# Reading a nanobody interface on HapK, mutation by mutation

The target is the REDY-like protein HapK from Atribacterota.

Target sequence: MKQMQVIINLFNLKPGADAEEFKKWSKKVDQRTAPSQKGVYSLKVVELKKNDKGVNYQFAEIIKVLSNEAWEEALKTDEMIEVVKQWGKWGDSSSLVSWYGDLF

Starting nanobody (the binder): QVQLVESGGGLVQAGGTLKLSCAASGSFFPLLNMAWYRQAPGKQRELVASIEVSDSTNYADSVKGRFTISKDNAENTLYLRMNSLKPEDTAVYYCKAERGYYLPAGSYWGQGTQVTVSS

The two are predicted to dock like this:
């Protein structure tokens, strides 16, 4: 049986974006909607604190899924398309860095 | 895994209009961030216009008010309507797609379509 997979996203918000509004939306909408999809076990968002290396992102997102394929299918649902559109109110797409890995 | 095919280029007189199309296949179109770039002979490729998954758009200053980027998710097609064309708009126009938020990184380019604006 294949182990679960994890997606790790790092990103910033757009200049001037309301971080408190984003966090409220993320908790009530993004973090609830994604786990309701087939093959998506959890989506959690972490507000990152200062690190000692000077590489700064505001947020990390950790998505636990059955597989990359299951995640891509979840993203095709009307619900997830709407979530991605709403994220764009605050999220800076140009800042996004992603990893895809196996949970062991 | 994303294929992009541009069309609609050609020769047009200054002041004219063209509509470029970019047909996308191989990936889920509504989740792509998309853009038009152009490259004139001897110049670097430059951003013309972009449209995010959120439908947020951005334009180069040189084309604002004249060009309009849009997309049709049902047809998996990106468009660029170019009005009030100038000889300076002569270039090869390229469609670009990037996988958006929630997807693994990757970017894709079309082969380009020539736009020539005569005075």
């Amino acid at each position: 049986m294949k182990q679960m997979q994890v997606i790790i996203n790092l990103f910033n918000l757009k200049p001037g974006a309301d971080a408190e509004e984003f966090k409220k939306w993320s908790k009530k909408v993004d973090q609830r909607t994604a786990p309701s999809q087939k093959g998506v076990y959890s989506l959690k968002v972490v507000e990152l604190k200062k690190n000692d290396k000077g590489v700064n992102y505001q947020f990390a997102e950790i998505i636990k899924v059955l597989s990359n394929e299951a995640w891509e299918e979840a993203l095709k649902t009307d619900e997830m398309i709407e979530v991605v559109k709403q994220w764009g109110k605050w999220g800076d797409s140009s800042s996004l860095v992603s990893w895809y890995g196996d949970l062991f | 895994q994303v294929q992009l095919v541009e069309s609609g280029g050609g020769l047009v007189q200054a002041g004219g209009t063209l509509k470029l199309s970019c047909a996308a296949s191989g990936s889920f179109f509504p989740l792509l961030n998309m853009a038009w770039y152009r490259q004139a002979p001897g110049k670097q490729r430059e951003l013309v216009a972009s449209i995010e998954v959120s439908d947020s758009t951005n334009y180069a200053d040189s084309v604002k008010g004249r060009f309009t980027i849009s997309k049709d998710n049902a047809e998996n097609t990106l468009y660029l309507r170019m009005n009030s064309l100038k000889p300076e708009d002569t270039a090869v126009y390229y469609c670009k797609a990037e996988r958006g938020y929630y997807l693994p990184a990757g970017s894709y380019w079309g082969q380009g379509t020539q736009v020539t604006v005569s005075s």

Every structure and every outcome below is computed, not measured: each mutant is judged on a predicted model of the complex and on how good its interface looks there.

## 1. Y102L

The mutation is Y102L, in CDR3 of the binder (residues are counted straight along each chain). It ranks better than the starting design in the prediction and becomes the new template. Y102 lies against target L75 alone. L102 reaches W71, L75 and V84, and its backbone hydrogen-bonds to W71. Nearby, binder N33 gains a hydrogen bond to S93 and Y101 gains one to D30, while R99 loses its salt bridge with E72. A likely reason is that a compact, greasy side chain suits this largely nonpolar patch better than a tyrosine.

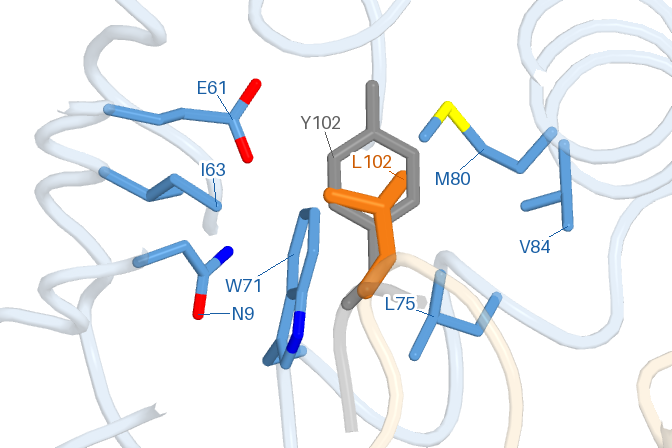
Close-up of Y102L, with the old side chain in gray, the new one in orange and target residues including W71, L75 and V84 in blue. Here and below, any dashes link polar atoms that lie close in one sampled model; some don't hold up in repeat predictions, and the text doesn't count them.

## 2. L31G

L31G removes a whole side chain from CDR1 of the binder. The mutant ranks worse in the prediction, so the template stays as it is. L31 sits against target L75, I81 and V84, three nonpolar residues. G31 does no more than graze V84. The inference is simple: glycine has no side chain with which to cover this greasy surface.

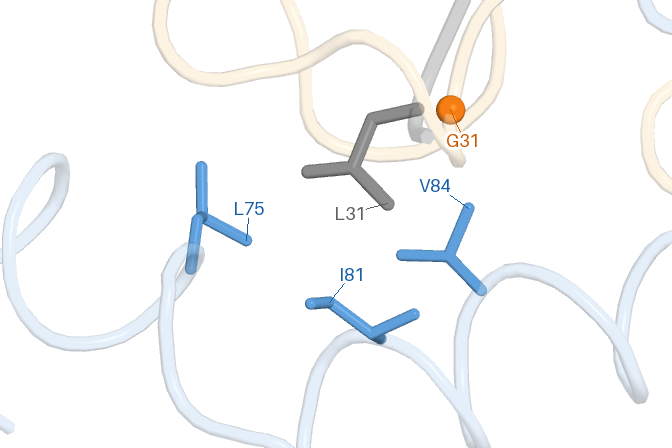
Close-up of L31G, with target residues L75, I81 and V84.

## 3. S54D/Y101S

This mutant joins S54D in CDR2 with Y101S in CDR3. It is predicted to be strongly harmful, and the template is kept. In the template, S54 only skims target K85 and G88. Y101 does far more: it hydrogen-bonds to D30 and E61 and lies against D30, E61, V84, W87 and L96. For the mutant, the prediction settles on no trustworthy placement, so there are no new contacts to read. Losing the large tyrosine ring may well matter, but the two mutations came together and this mutant cannot separate them.

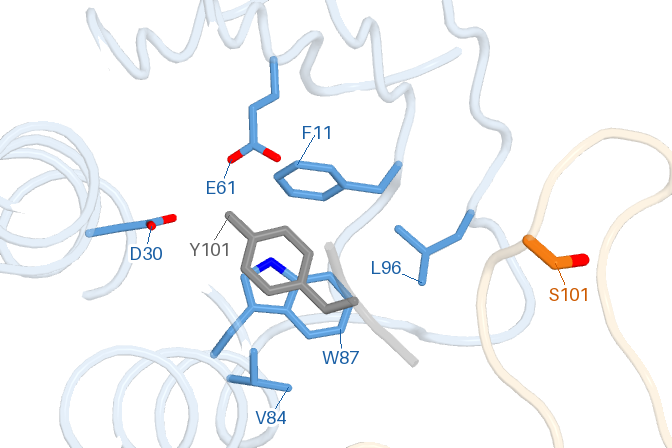
Close-up of Y101S laid onto the earlier design's pose, with target residues including D30, E61, V84, W87 and L96.

## 4. F28M

F28M swaps one nonpolar side chain for another in CDR1. The prediction calls it harmless: the mutant ranks about level with the template, which is retained. F28 rests against target E72, L75 and K76, whereas M28 keeps only K76. Contacts are lost without a visible penalty, which suggests that this position adds little to the predicted binding.

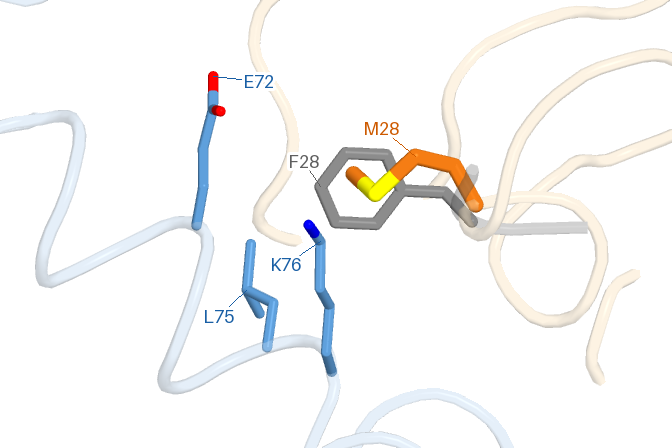
Close-up of F28M, with target residues E72, L75 and K76.

## 5. L31V

L31V returns to CDR1 and shortens the leucine slightly. This mutant comes out behind in the prediction, and the template does not change. L31 touches target L75, I81 and V84; V31 holds on to I81 alone. Binder S27 picks up a hydrogen bond to K76, evidently not enough to compensate. Valine is just as greasy but smaller, so its shorter reach probably explains the lost coverage.

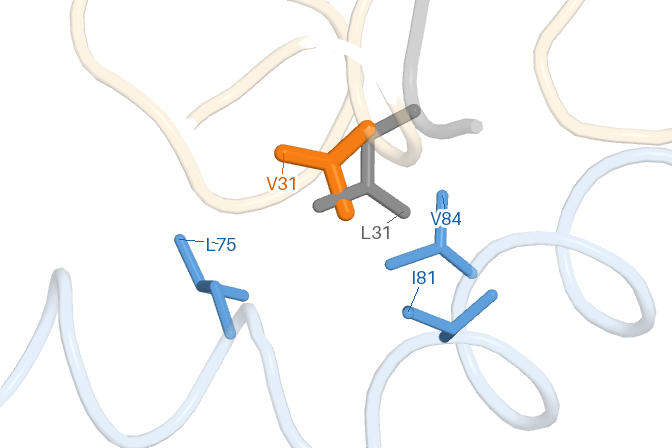
Close-up of L31V, with target residues L75, I81 and V84.

## 6. S54E

S54E puts a longer, negatively charged side chain in CDR2. It ranks about the same as the template, which therefore stands. S54 makes only slight contact with target K85 and G88. E54 forms a salt bridge with K14 and rests against G88, but binder E52 gives up its own salt bridge with K14, and N33 loses its hydrogen bond to S93. One acidic residue seems merely to replace another as the partner of the same lysine, which would fit a level result.

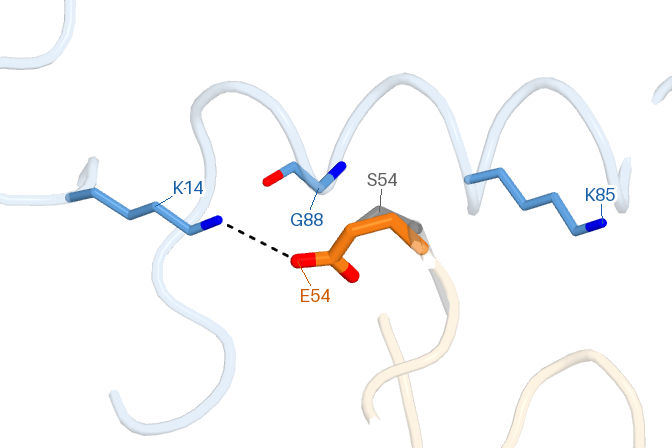
Close-up of S54E, with target residues K14, K85 and G88.

## 7. L102M

L102M exchanges one flexible nonpolar side chain for another in CDR3. The mutant ranks worse in the prediction and the template is unchanged. M102 keeps everything L102 has, namely the backbone hydrogen bond to target W71 and the contacts with W71, L75 and V84, and it adds M80. The one recorded loss is next door, where binder Y101 no longer lies against D30. These contacts do not really explain the drop.

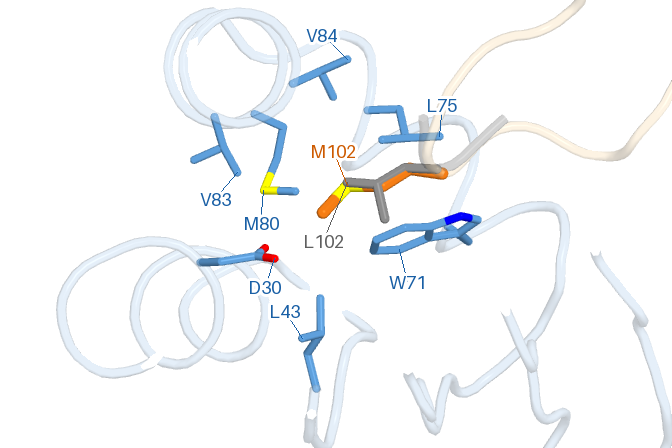
Close-up of L102M, with target residues including D30, W71, L75, M80 and V84.

## 8. V53W

V53W places a large aromatic side chain in CDR2. It ranks far worse in the prediction, and the template is kept. V53 sits against target V84 and the lysine K85. With W53, the model finds no placement worth trusting, so its contacts cannot be described. Size is the plausible culprit: tryptophan is much bulkier than valine and may not fit in the space available.

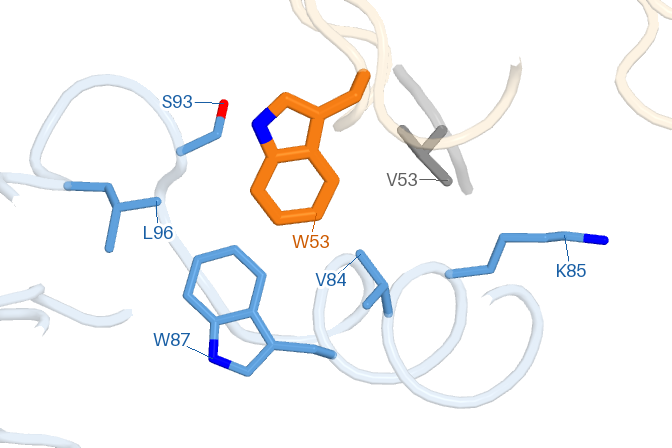
Close-up of V53W, with target residues including V84, K85 and W87.

## 9. N33G

N33G strips the side chain from a polar CDR1 residue. The mutant comes out behind in the prediction; the template remains. N33 hydrogen-bonds to target S93, and G33 has no lasting contact with the target at all. Losing that polar partner may contribute, though the S54E mutant lost the same bond and still ranked level, so the bond alone may not be the whole story.

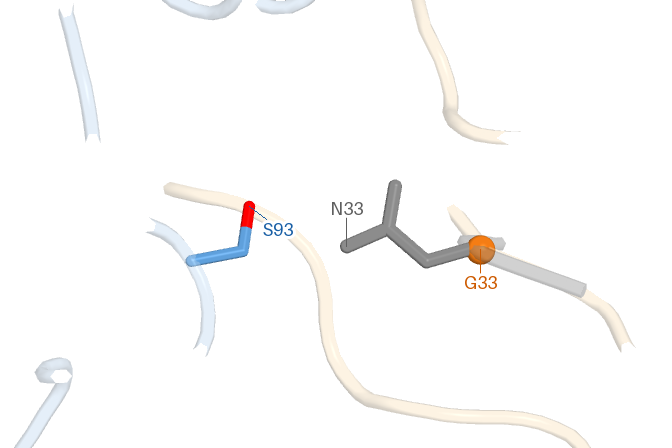
Close-up of N33G, with target residue S93.

## 10. P30L

P30L replaces a proline in CDR1 with a leucine. It is predicted to be harmless, ranking about level, and the template is not replaced. P30 just brushes target I81, while L30 rests against it more fully. Greasy meets greasy, yet the extra contact brings no predicted gain, perhaps because it is small beside the rest of the interface.

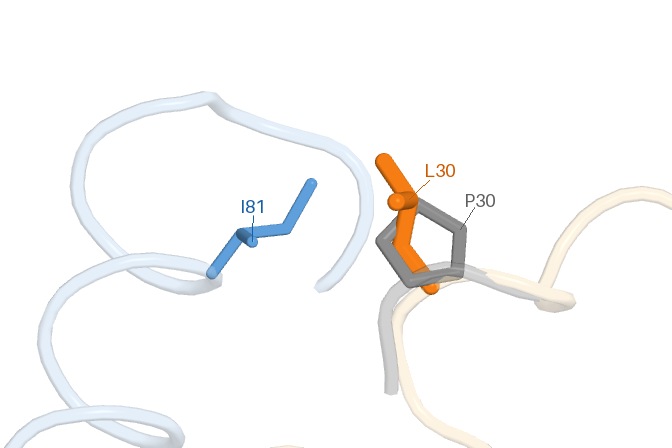
Close-up of P30L, with target residue I81.

## 11. S54N/S56D

Here two CDR2 serines change together, S54N and S56D. The double mutant ranks better in the prediction and becomes the new template. S54 only skims target K85 and G88; N54 sits firmly against both, and its side chain hydrogen-bonds to the backbone of G88. S56 has no steady contact, whereas D56 forms a salt bridge with K14. Both changes make chemical sense, an amide that can hydrogen-bond and an acid facing a lysine, but nothing here shows how the gain divides between them.

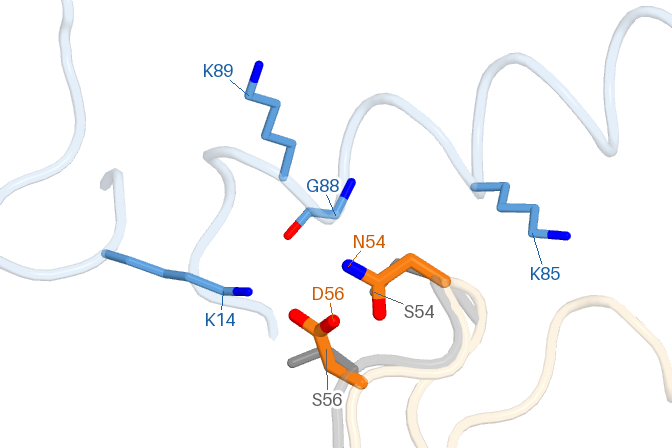
Close-up of S54N and S56D, with target residues K14, K85, G88 and K89.

## 12. L31I/L103F

This mutant pairs L31I in CDR1 with L103F in CDR3. It ranks worse in the prediction, so the template carries on unchanged. I31 touches the same target residues as L31: L75, I81 and V84. L103 grazes L75 and the target's Y100, and F103 keeps only the light touch on L75. Binder S27 gains contact with K76. The contacts do not account for the result, and the two mutations cannot be told apart.

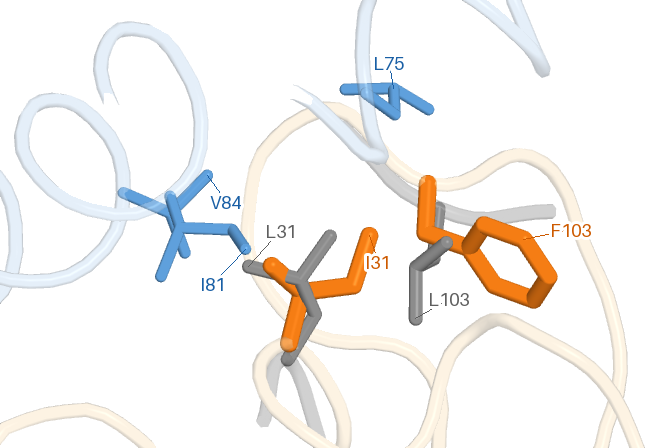
Close-up of L31I and L103F, with target residues L75, I81 and V84.

## 13. L102F

L102F brings an aromatic ring to the CDR3 position already seen as Y, L and M. It is predicted to be strongly harmful, and the template stays. The backbone hydrogen bond to target W71 survives, but F102 leaves the side chains of W71 and L75 for N9, W87 and L96, keeping V84. Its neighbors move too: binder F28 trades E72 and L75 for I81, V53 loses V84, and Y101 gains S93. The bulkier ring probably cannot settle where leucine does.

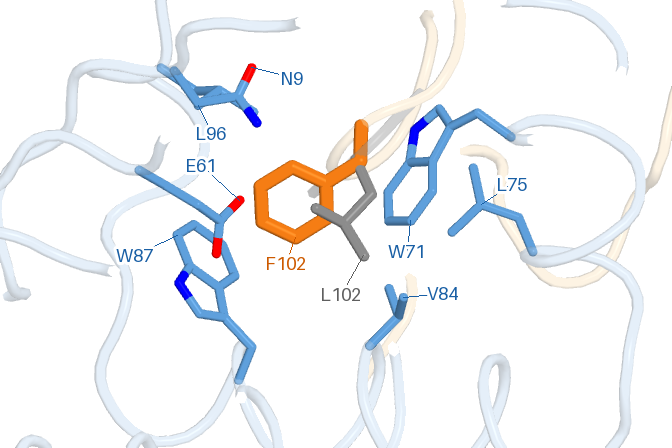
Close-up of L102F, with target residues including N9, W71, L75, V84, W87 and L96.

## 14. R99D

R99D reverses a charge in CDR3. The mutant ranks about the same as the template, which is kept. R99 hydrogen-bonds to target S98; D99 has no steady contact. The whole pose shifts, however. Binder F28 exchanges E72 and L75 for I81, and P30 lets go of I81, while L102 gains contact with E72 and the backbone of L103 hydrogen-bonds to it. The new contacts may offset the lost ones.

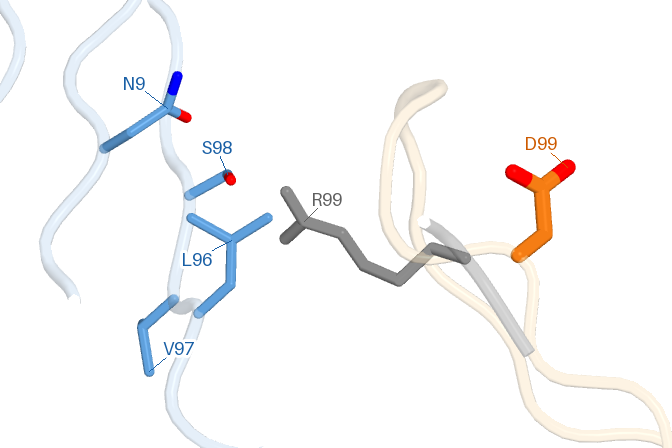
Close-up of R99D, with target residues N9, L96, V97 and S98.

## 15. Y101I

Y101I swaps an aromatic, polar-tipped side chain in CDR3 for a purely aliphatic one. It ranks far worse in the prediction, and the template holds. Y101 hydrogen-bonds to target D30 and E61 and lies against D30, E61, V84, W87 and L96. I101 keeps only W87 and L96. Binder F28 also loses L75, and P30 loses I81. Isoleucine has neither a ring nor a hydroxyl, so it probably cannot satisfy the acidic and the greasy neighbors together.

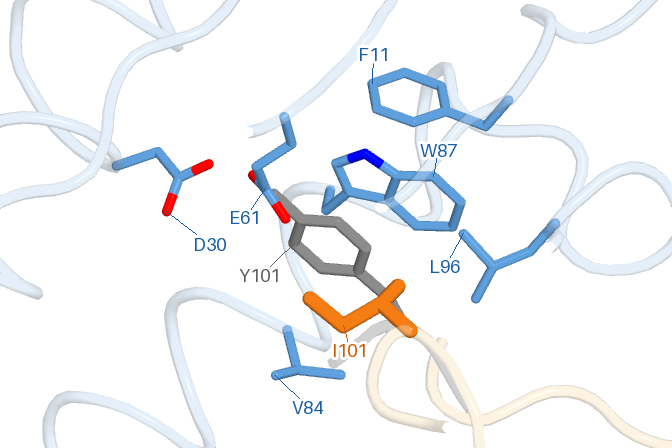
Close-up of Y101I, with target residues including D30, E61, V84, W87 and L96.

## 16. Y101F

Y101F keeps the ring and removes only the hydroxyl. This mutant also falls far behind in the prediction, and the template is retained. F101 touches target F11, E61 and W87, but both hydrogen bonds, to D30 and E61, are gone, and binder F28 again loses L75. Since phenylalanine differs from tyrosine only by the hydroxyl, that group appears to be essential to the predicted binding.

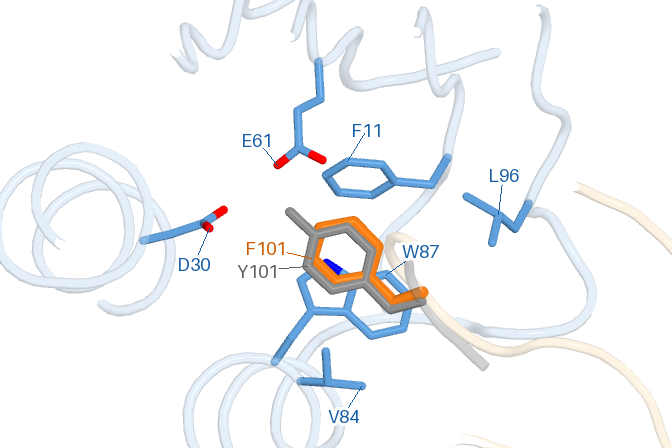
Close-up of Y101F, with target residues including F11, D30, E61 and W87.

## 17. L32Y

L32Y introduces a tyrosine in CDR1. It ranks better in the prediction and becomes the new template. Neither L32 nor Y32 has a steady contact with the target. What changes is binder R99, whose side chain now hydrogen-bonds to the backbone of target L96 and lies against that residue. The benefit is therefore probably indirect, though the contacts do not show how Y32 brings it about.

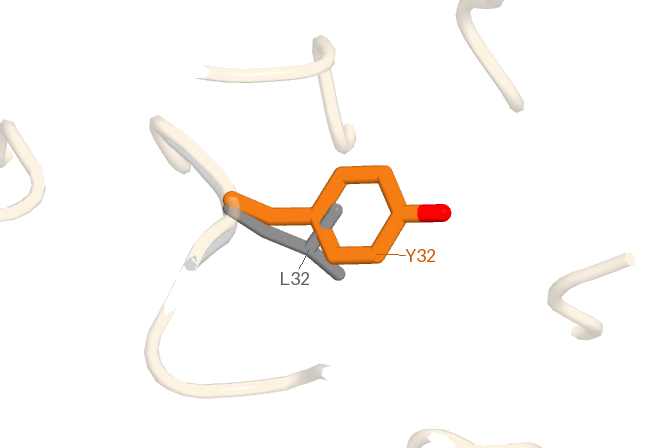
Close-up of L32Y, with no target residue close enough to be drawn.

## 18. R99F

R99F replaces the CDR3 arginine with an uncharged aromatic. The prediction ranks it far worse, and the template stays. R99 hydrogen-bonds to S98 and to the backbone of L96 in the target, and rests against L96. F99 has no steady contact, although binder Y101 gains L96. Phenylalanine's side chain cannot hydrogen-bond as arginine's does. R99D lost its contact harmlessly, but in an earlier template, where R99 had less to lose and the pose shifted.

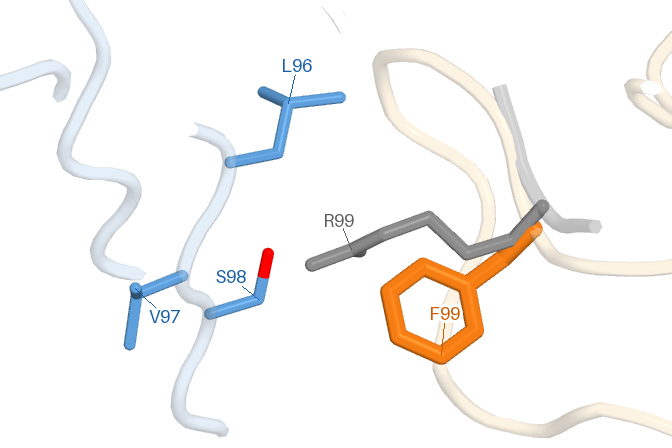
Close-up of R99F, with target residues L96, V97 and S98.

## 19. N58K

N58K adds a positive charge in CDR2. It is predicted to be harmless, ranking about level with the template, which is kept. Neither N58 nor K58 has a steady contact with the target, so a neutral result is unsurprising.

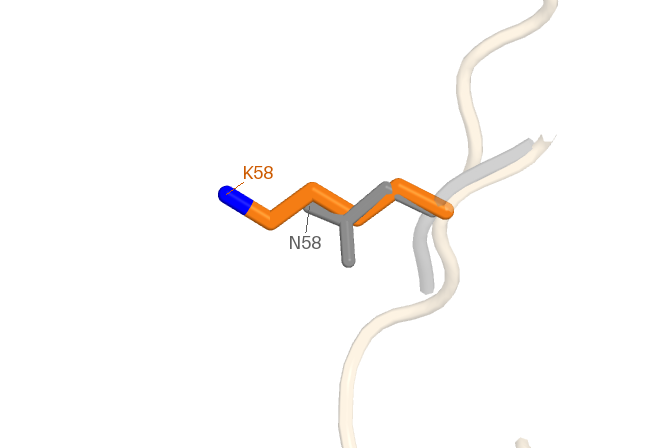
Close-up of N58K, with no target residue close enough to be drawn.

## The final design

The best design is the L32Y mutant, which carries Y102L, S54N, S56D and L32Y. It ranks far better than the starting design in the prediction, and its modelled interface is a confident one.

Final nanobody: QVQLVESGGGLVQAGGTLKLSCAASGSFFPLYNMAWYRQAPGKQRELVASIEVNDDTNYADSVKGRFTISKDNAENTLYLRMNSLKPEDTAVYYCKAERGYLLPAGSYWGQGTQVTVSS

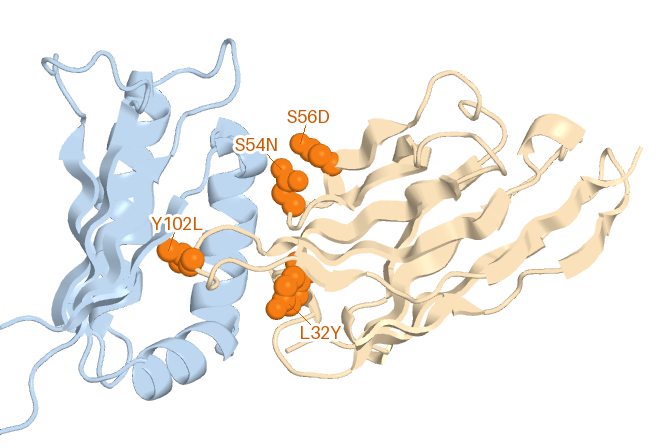
The whole final complex, with the target in pale blue, the binder in pale orange and the side chains that differ from the start as orange spheres.

## What this target wants from a binder

The predictions favor a tyrosine at binder position 101 above all. It needs its ring for V84 and W87 and its hydroxyl for D30 and E61: isoleucine and phenylalanine both rank far worse, as does serine, though that came with S54D.

Next to it, position 102 favors leucine against W71, L75 and V84. Methionine and the aromatics all rank lower. Position 31 also favors leucine; glycine and valine fall behind, and isoleucine was tried only alongside L103F. At position 53, a small nonpolar valine suits V84 and K85, and tryptophan is best avoided.

The target's lysines invite acidic partners. In the final model, E52 and D56 both form salt bridges with K14, and D55 forms one with K85, though E52 and D55 were never varied. N54 adds a hydrogen bond to the backbone of G88. The N54 and D56 pair is favored together, with the credit unshared. More acid is not automatically better, since E54 only broke even.

Position 99 favors arginine near L96 and S98, at least once Y32 is present; aspartate was harmless in an earlier template. Position 33 favors asparagine over glycine. Positions 28, 30 and 58 look tolerant of the single changes tried, so they offer room to adjust other properties. Finally, Y32 is a reminder that a residue can improve the prediction without touching the target.